The target was a DUF1851 domain-containing protein.

Target sequence: MFYRDLFQVFGPDPLYKEEEGIAILREQYGIEAPEQIFKQIYCGLSNNSEFQTLYGHLNLKSLKWDLVRLKTAEFTKFGRNATYPDYMLEISEDFNACGSKFCIDAREEVANHWLKFGTWAEPPMFIERSLIIPGESGLHLMEGHTILGTLLGAIKYKFVQLADTHELYIASQK

Starting antibody Fv, with heavy (HC) and light (LC) chains each numbered sequentially: VH: QITLKESGPTLVKPTQTLTLTCTVSGFSLTKYSVHWIRQPPGKALEWLGVIFVKGKTKYNAAFMSRLTITKDNSKNQVVLTMNNMDPVDTATYYCARLSEFHPGRTYWGQGTLVTVSS VL: DIQMTQSPSSLSASVGDRVTITCKASQDIEDELAWYQQKPGKAPKLLIYDADTRQTGVPDRFSGSGYGTDFTFTISSLQPEDIATYFCQQSDYYPWTFGQGTKLEIK

Structure prediction before any mutation:
Amino acid sequence: MFYRDLFQVFGPDPLYKEEEGIAILREQYGIEAPEQIFKQIYCGLSNNSEFQTLYGHLNLKSLKWDLVRLKTAEFTKFGRNATYPDYMLEISEDFNACGSKFCIDAREEVANHWLKFGTWAEPPMFIERSLIIPGESGLHLMEGHTILGTLLGAIKYKFVQLADTHELYIASQK
Amino acid sequence: QITLKESGPTLVKPTQTLTLTCTVSGFSLTKYSVHWIRQPPGKALEWLGVIFVKGKTKYNAAFMSRLTITKDNSKNQVVLTMNNMDPVDTATYYCARLSEFHPGRTYWGQGTLVTVSS
Amino acid sequence: DIQMTQSPSSLSASVGDRVTITCKASQDIEDELAWYQQKPGKAPKLLIYDADTRQTGVPDRFSGSGYGTDFTFTISSLQPEDIATYFCQQSDYYPWTFGQGTKLEIK
Repeated sequence: MFYRDLFQVFGPDPLYKEEEGIAILREQYGIEAPEQIFKQIYCGLSNNSEFQTLYGHLNLKSLKWDLVRLKTAEFTKFGRNATYPDYMLEISEDFNACGSKFCIDAREEVANHWLKFGTWAEPPMFIERSLIIPGESGLHLMEGHTILGTLLGAIKYKFVQLADTHELYIASQK
Repeated sequence: QITLKESGPTLVKPTQTLTLTCTVSGFSLTKYSVHWIRQPPGKALEWLGVIFVKGKTKYNAAFMSRLTITKDNSKNQVVLTMNNMDPVDTATYYCARLSEFHPGRTYWGQGTLVTVSS
Repeated sequence: DIQMTQSPSSLSASVGDRVTITCKASQDIEDELAWYQQKPGKAPKLLIYDADTRQTGVPDRFSGSGYGTDFTFTISSLQPEDIATYFCQQSDYYPWTFGQGTKLEIK
């Protein structure tokens, strides 16, 4: 089962087949991943054209997902290895002269989570670059450009008291 | 291949409005920001402003009262408008794809000299 | 605004000489500093970014160093084709600002 094959499982309206499709991936194809990856990546982005172009070649059974924590400073260089780096830059610049928690997010509960805990509620998702670009090293941001942009803005403009470390998902080869 | 090209008038009279168009190729304005920078003859480069992917702009405060940057993503065009031109605004004007997050991936237009004289 | 003060404003040197140019930021910009080469009538060409990282295709004789406020650009052995104006640029905060340049000439 490759990422390109996910359309055959979830179809044109993947949310209507989410529970059934995830069960097929787990039970028939033996695919192992965190629940957030199944829902947001394998189901939710199964027919996204950019994801199919970038990740269609990935064998899902051969991927290992880990939830890890890295120090705040380690995230400052990930903007270089993102699909949409200038989108993250724009998000990070929203904090210049920000006077309201709603610059963080329009949803009050999300903004309050940042203010209280100094980090995201749901982690961004990365993949080892060698899996998508032969000979490259480091991590590539697959999903979470907005929340990473928020972290980068908070580092630069200090609008939020940041946690020391932040969670991320990393895909690697088994 | 990534290119940027400035076009517009090369001679402008004092008090007139300058309009320059940057036409881009090889990348999408929905994915990359574009900057305007100028260089008066024999002087340092001056950053004028940026238009981001979603259309937000930032301007150098020294020019902000008379500067507007807009874009049309479907036409691959970024437009600089500068009101009330003065002879001190004589400069080569550049558009550029620059990135704080990936500074090694920079692309400059060839520049266009704009002379402001009566 | 962050001021970038570059020294010297002009420099004459011989082929084979070591050339050093300095740049000072009016506040801490960490390593967010680039060095450009500009020849007459041409757009600037990026040589060094992040204070010390050489751009792809730039010869080894060009190097940079520094962190915080004090930065140095070096040409280890000057070549005839290196005649140009060199300037630094910070990209830490908007507005981005440039040094006034160092005009490099061959004796």

All structures and binding outcomes here are computed predictions, and experiments might show otherwise.

## Candidate 1: HC K54->R

HC K54, in CDR-H2, lay against target Y87 and E90 and made a backbone hydrogen bond to E90. Its mutation to arginine was predicted to enhance affinity and was carried forward. Arginine kept these contacts and added salt bridges to target E90 and D94. Its long side chain and broad guanidinium group probably spanned these two acids, a helical turn apart, better than lysine could.

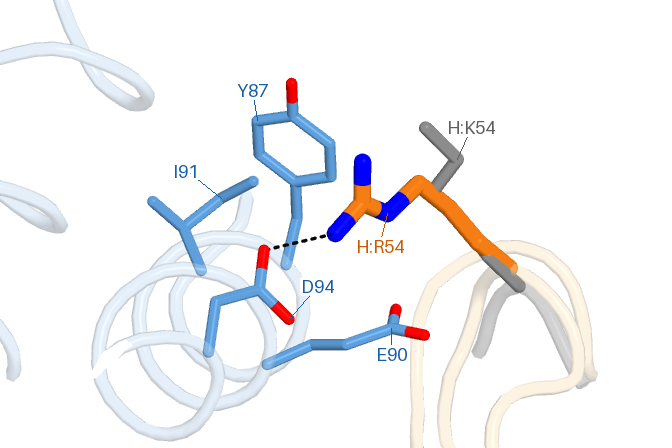
HC K54->R beside target Y87, E90, I91 and D94, with the old side chain gray, the new one orange and target residues blue. Dashes in these pictures mark polar contacts in a single prediction; the text goes by what most predictions agree on, which may be fewer bonds.

## Candidate 2: HC F52->W / LC D31->T / LC Y94->G

HC F52 (CDR-H2) rested on target L89 and E90, LC D31 (CDR-L1) formed a salt bridge with target K77, and LC Y94 (CDR-L3) touched target E93. With all three replaced, the modelled hold on the target loosened, and the set was dropped. The tryptophan contacted target E90 and E93 but not L89, and neither new LC residue kept a steady contact. Any of these losses could have contributed.

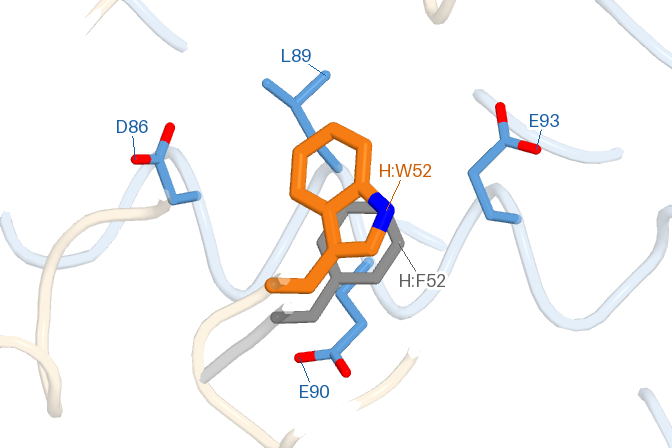
HC F52->W with target D86, L89, E90 and E93.

## Candidate 3: HC S33->H / HC V53->K / HC S99->D

All three original residues met target D86: HC S33 (CDR-H1) through a backbone hydrogen bond, HC V53 (CDR-H2) through packing, and HC S99 (CDR-H3) through a hydrogen bond. The valine's backbone also bonded to target E90. Against the best design so far, this candidate ranked far lower for predicted binding and was discarded. No reliable complex was obtained. Crowding around target D86 or repulsion from the new aspartate were plausible causes, but the effects could not be separated.

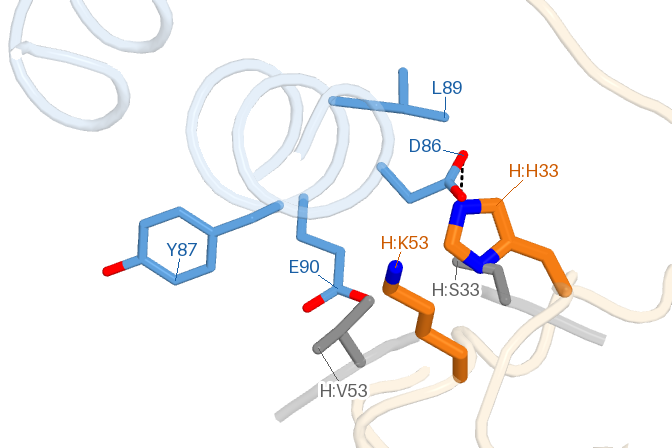
HC V53->K and HC S33->H with target D86, Y87, L89 and E90.

## Candidate 4: HC F52->W

The phenylalanine over target L89 and E90 was next changed to tryptophan alone. The mutation was predicted to reduce affinity sharply and was not kept. The ring again traded target L89 for E93, while HC K58 lost its salt bridge and packing with E93. Target D86 gained a hydrogen bond from HC S33 but lost the one from HC S99. The larger ring apparently disturbed its neighbours. The contacts did not explain why candidate 2, which included this mutation, suffered less.

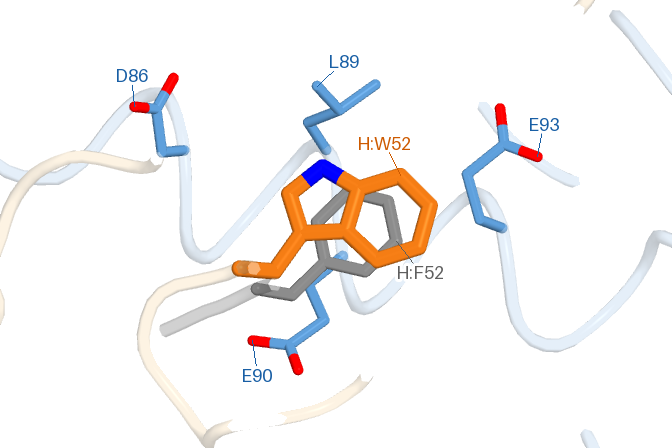
HC F52->W near target D86, L89, E90 and E93.

## Candidate 5: HC R54->Y

Tyrosine replaced the arginine that lay along target Y87 and bridged target E90 and D94. The predicted hold on the target loosened greatly, so arginine stayed. The binder could not be placed with confidence, leaving the new contacts unknown. Since arginine outranked lysine and neutral tyrosine fared poorly, this acidic patch probably favored a far-reaching positive charge.

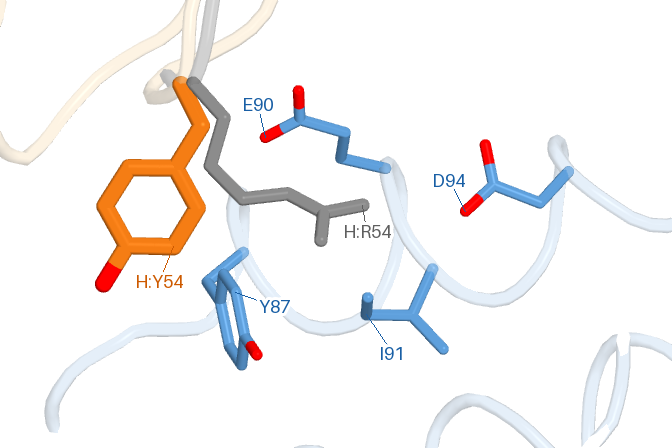
HC R54->Y with target Y87, E90, I91 and D94.

## Candidate 6: LC S91->Y

LC S91, in CDR-L3, had no consistent contact with the target. Compared with the best design so far, the tyrosine variant ranked higher for predicted binding and was carried forward alongside HC K54->R. Tyrosine made no steady target contact either, so the contacts did not explain the gain. The ring may have supported the neighbouring binding loops from within the antibody.

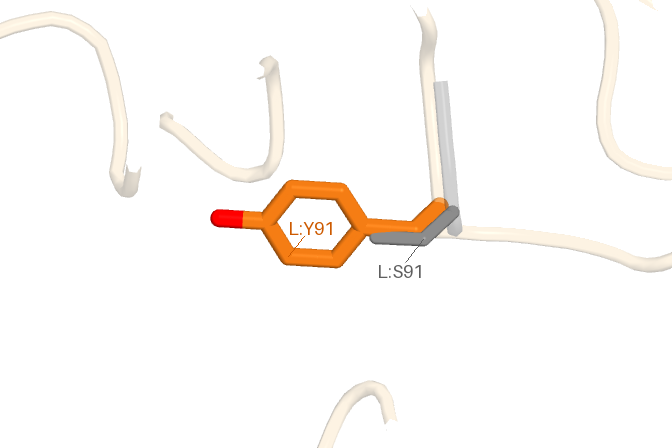
LC S91->Y, with no target residue near enough to be shown.

## Candidate 7: HC S99->Y

HC S99, which hydrogen-bonded to target D86, was enlarged to tyrosine. This was computed to be a strongly affinity-reducing change, and serine was retained. Tyrosine bonded to the backbone of target G79 and pressed against target P85 and D86, while HC F101 and H102 gained contact with target R80. The hydrogen bond to D86 disappeared, however. The added contacts apparently could not repay that loss or the cost of fitting a large ring.

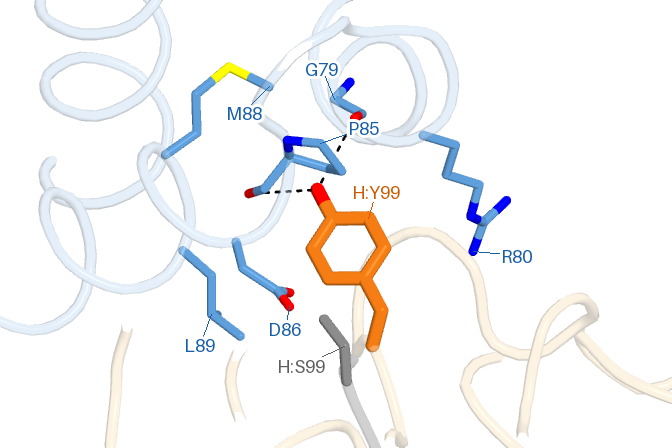
HC S99->Y with target G79, R80, P85, D86, M88 and L89.

## Candidate 8: HC S99->K

Lysine replaced the same serine, putting a positive charge at the position bonded to target D86. The modelled grip on the target weakened markedly, and the mutation was rejected. No dependable binding arrangement emerged. Together with the tyrosine result, this suggested that the site had room only for a small hydrogen-bonding group, even when a longer one offered a complementary charge.

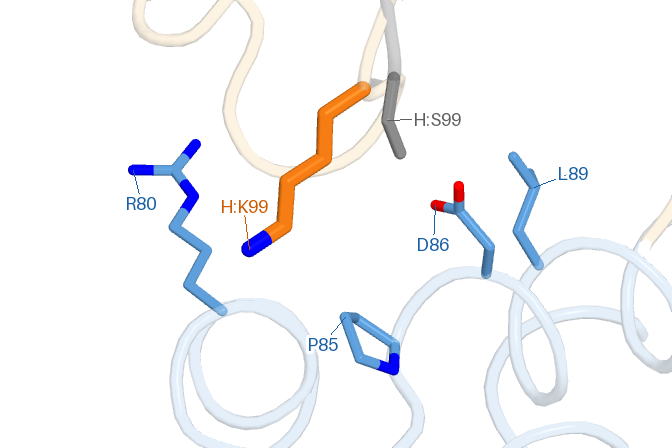
HC S99->K with target R80, P85, D86 and L89.

## Candidate 9: HC G55->D

HC G55, in CDR-H2, only grazed target E90. The aspartate variant ranked about level with the best design so far for predicted binding and was not adopted. Aspartate also made only marginal contact with E90, although HC K56 gained a hydrogen bond to the backbone of target E93. The position was probably too peripheral for the added charge to matter much.

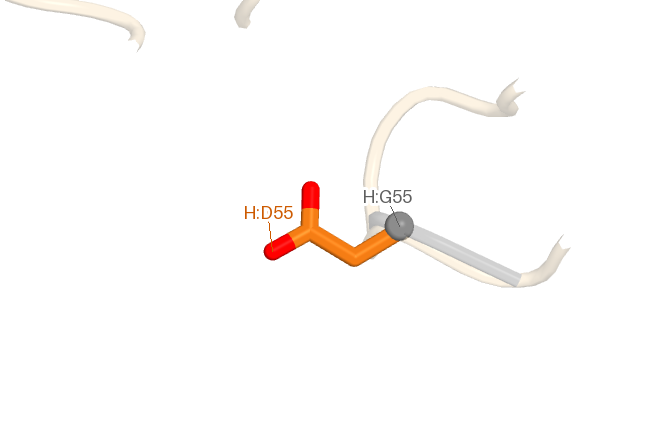
HC G55->D, with no target residue close enough to appear.

## Candidate 10: HC Y32->R

HC Y32, in CDR-H1, lightly brushed target P85 and D86. Changing it to arginine was predicted to lower affinity substantially, so tyrosine remained. Arginine packed against target P85, HC H102 met target R80, and HC K56 bonded to the backbone of target E93. These gains did not account for the decline. The tyrosine may have helped shape the HC loops despite its slight contact with the target.

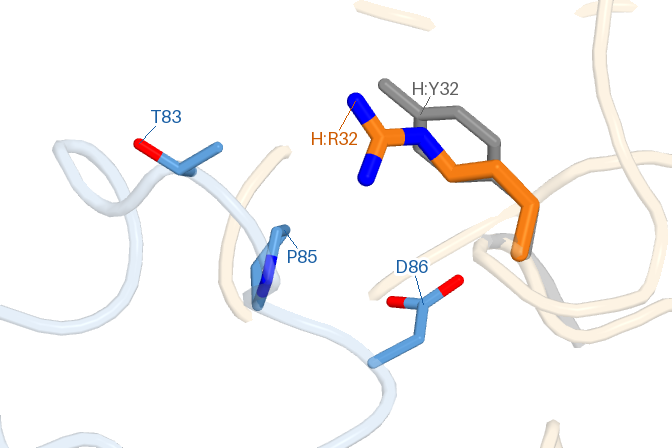
HC Y32->R with target T83, P85 and D86.

## Candidate 11: HC F52->Y / HC F101->Y / HC H102->D

HC F52 touched target L89 and E90. In CDR-H3, HC F101 sat among target G79, P85, M88, L89 and L152, while HC H102 lay against target P85 and D86 and hydrogen-bonded to the latter. With these mutations, the predicted hold loosened, and none was kept.

HC Y52 added contact with target E93. HC Y101 left target P85 but gained a hydrogen bond to target S92 and a backbone-to-backbone bond with target R80. HC D102 merely skimmed R80, and HC V53 lost its backbone bond to target E90. Replacing a partner of target D86 with a like charge may have hurt, as may the added hydroxyls, but this candidate isolated neither effect.

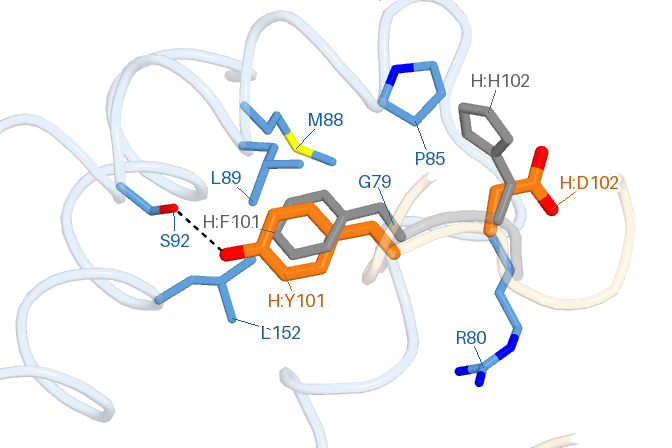
HC F101->Y and HC H102->D with target G79, R80, P85, M88, L89, S92 and L152.

## Candidate 12: LC Y94->I

Isoleucine replaced the CDR-L3 tyrosine that leaned on target E93. Predicted binding ranked roughly equal to that of the best design so far, which was left unchanged. Isoleucine scarcely reached E93, and HC K58 also stopped packing against it. Close packing on this glutamate therefore seemed to contribute little.

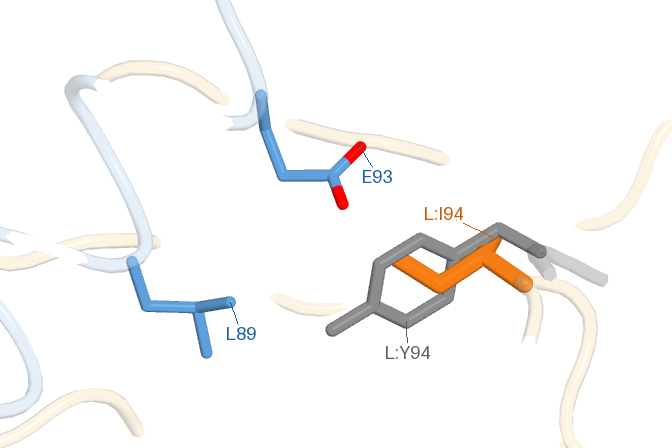
LC Y94->I with target L89 and E93.

## Candidate 13: HC Y32->H / HC V53->N / LC D92->Q

HC Y32 lay at the fringe of target P85 and D86, and HC V53 packed against target D86 and Y87. Backbone hydrogen bonds joined HC V53 to target E90 and LC D92 (CDR-L3) to target K156. The combination was predicted to reduce affinity severely and was set aside. The complex was too uncertain for contacts to be read. Losing the valine's nonpolar packing or the tyrosine's possible structural role might have mattered, but no single mutation could be blamed.

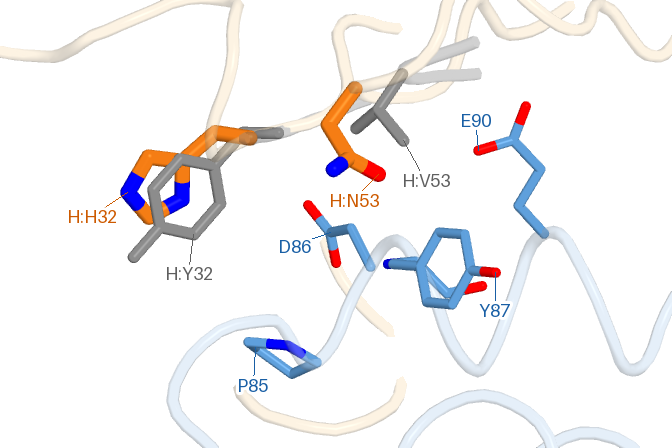
HC V53->N and HC Y32->H with target P85, D86, Y87 and E90.

## Candidate 14: HC G55->N / HC K58->Q / LC D92->F

HC G55 grazed target E90, HC K58 (CDR-H2) packed and formed a salt bridge with target E93, and LC D92 made its backbone bond to target K156. With these mutations, the modelled hold tightened, and all three were carried forward.

HC Q58 gave up target E93 for a hydrogen bond to target N96. HC N55 remained peripheral, and LC F92 preserved the backbone bond. Elsewhere, LC E32 gained salt bridges to target K77 and R80, while HC E100 gained a backbone bond to target R80 and lost its packing on target L89. Better engagement of the basic residues may have driven the gain, although the credit belonged to the set as a whole.

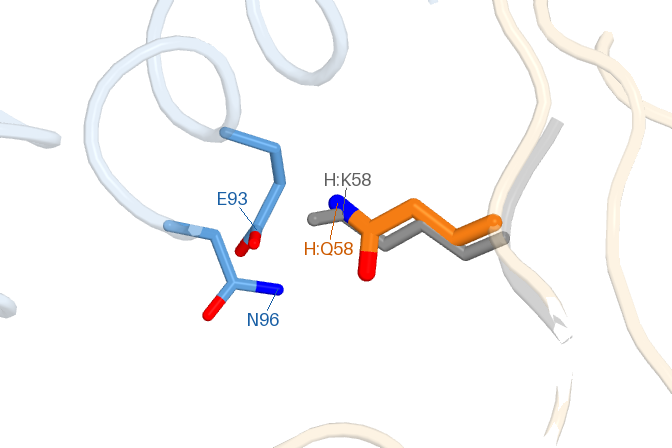
HC K58->Q with target E93 and N96.

## Candidate 15: HC F101->W

HC F101 occupied the largely nonpolar pocket formed by target G79, P85, M88, L89 and L152. The tryptophan variant ranked below the best design so far for predicted binding and was not retained. Tryptophan kept most of these contacts and reached target S92, but lost P85. The larger ring probably sat less snugly in the pocket.

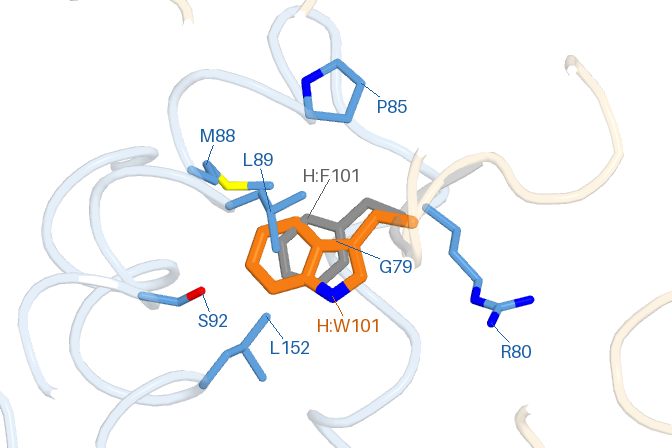
HC F101->W with target G79, R80, P85, M88, L89, S92 and L152.

## Candidate 16: HC F52->Y

HC F52, now resting on target L89, E90 and E93, was changed to tyrosine alone. The mutation was computed to reduce affinity and was dropped. The ring kept the same partners, but HC F101 lost contact with target G79 and LC E32 lost its salt bridge to target R80. HC S33 gained a hydrogen bond to target D86, and HC E100 regained target L89. As with tryptophan, a bigger side chain here seemed to unsettle other parts of the interface.

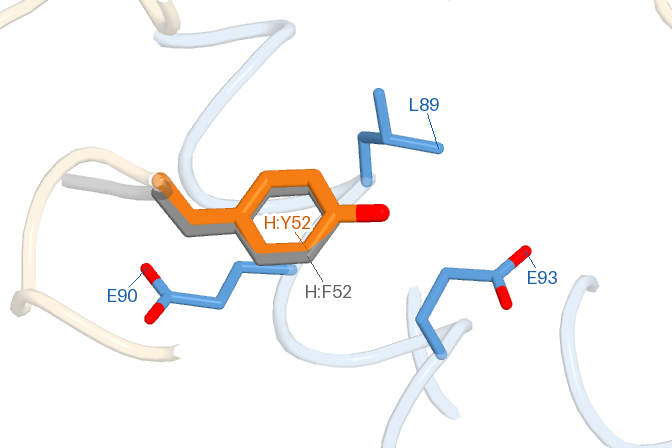
HC F52->Y with target L89, E90 and E93.

## Candidate 17: HC F101->M

Methionine replaced the phenylalanine lodged among target G79, P85, M88, L89 and L152. The predicted hold on the target loosened, and phenylalanine stayed. Methionine touched the same residues, while HC E100 regained target L89 and LC E32 lost its salt bridge to target R80. A flexible chain probably filled the pocket less well than a flat, rigid ring, despite having the same neighbours.

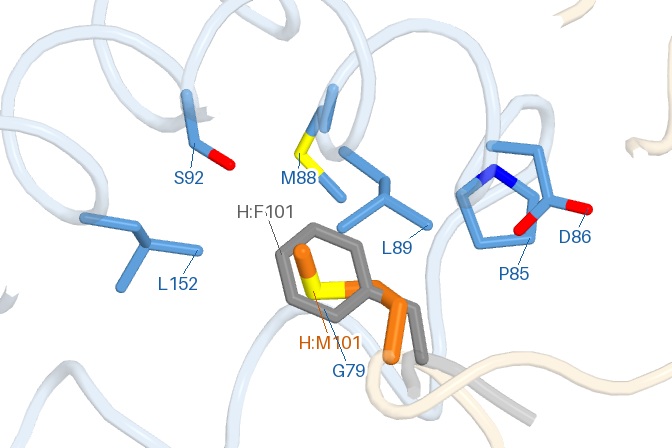
HC F101->M with target G79, P85, D86, M88, L89, S92 and L152.

## Final design and target preferences

The best design overall was candidate 14, which carried HC K54->R / HC G55->N / HC K58->Q / LC S91->Y / LC D92->F. It ranked far above the start for predicted binding, and its interface was modelled with confidence.

Final sequences: VH: QITLKESGPTLVKPTQTLTLTCTVSGFSLTKYSVHWIRQPPGKALEWLGVIFVRNKTQYNAAFMSRLTITKDNSKNQVVLTMNNMDPVDTATYYCARLSEFHPGRTYWGQGTLVTVSS VL: DIQMTQSPSSLSASVGDRVTITCKASQDIEDELAWYQQKPGKAPKLLIYDADTRQTGVPDRFSGSGYGTDFTFTISSLQPEDIATYFCQQYFYYPWTFGQGTKLEIK

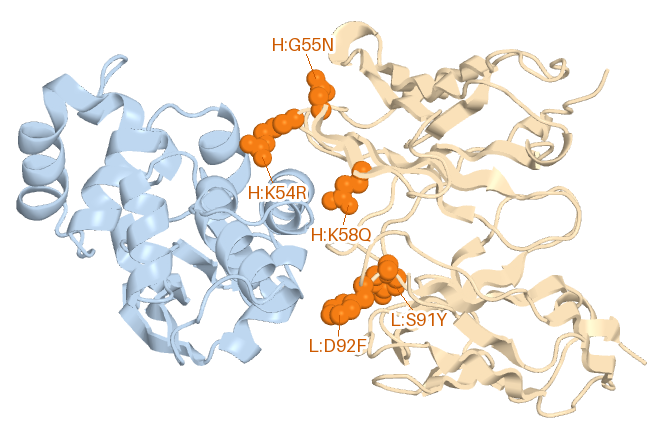
The final complex, with the target pale blue, the binder pale orange and side chains that differ from the start as orange spheres.

The predictions favored charges matched to each part of the target. On the acidic helix, HC R54 paired with target E90 and D94, and HC K56 also paired with D94. LC D31, E32 and D50 met the basic patch of target K77 and R80. Further salt bridges linked HC K31 to target E50 and HC E100 to target K156. Of these positions, only HC 54 was varied alone, and there arginine outranked both lysine and tyrosine.

Around target L89, the predictions favored a close nonpolar fit, with phenylalanine preferred to tryptophan or tyrosine at HC 52 and to tryptophan or methionine at HC 101. Target D86 was best served by a small hydrogen-bonding serine at HC 99, accompanied by HC H102 and the backbone of HC S33. Tyrosine was favored at HC 32 and LC 91 despite little or no direct contact, whereas HC 55 tolerated aspartate and LC 94 tolerated isoleucine. HC N55, HC Q58 and LC F92 were supported only as a group.

The predictions argued against enlarging either phenylalanine, making HC 101 flexible, removing the positive charge at HC 54, placing arginine at HC 32, or crowding target D86 with a long or bulky side chain at HC 99, even one that added contacts.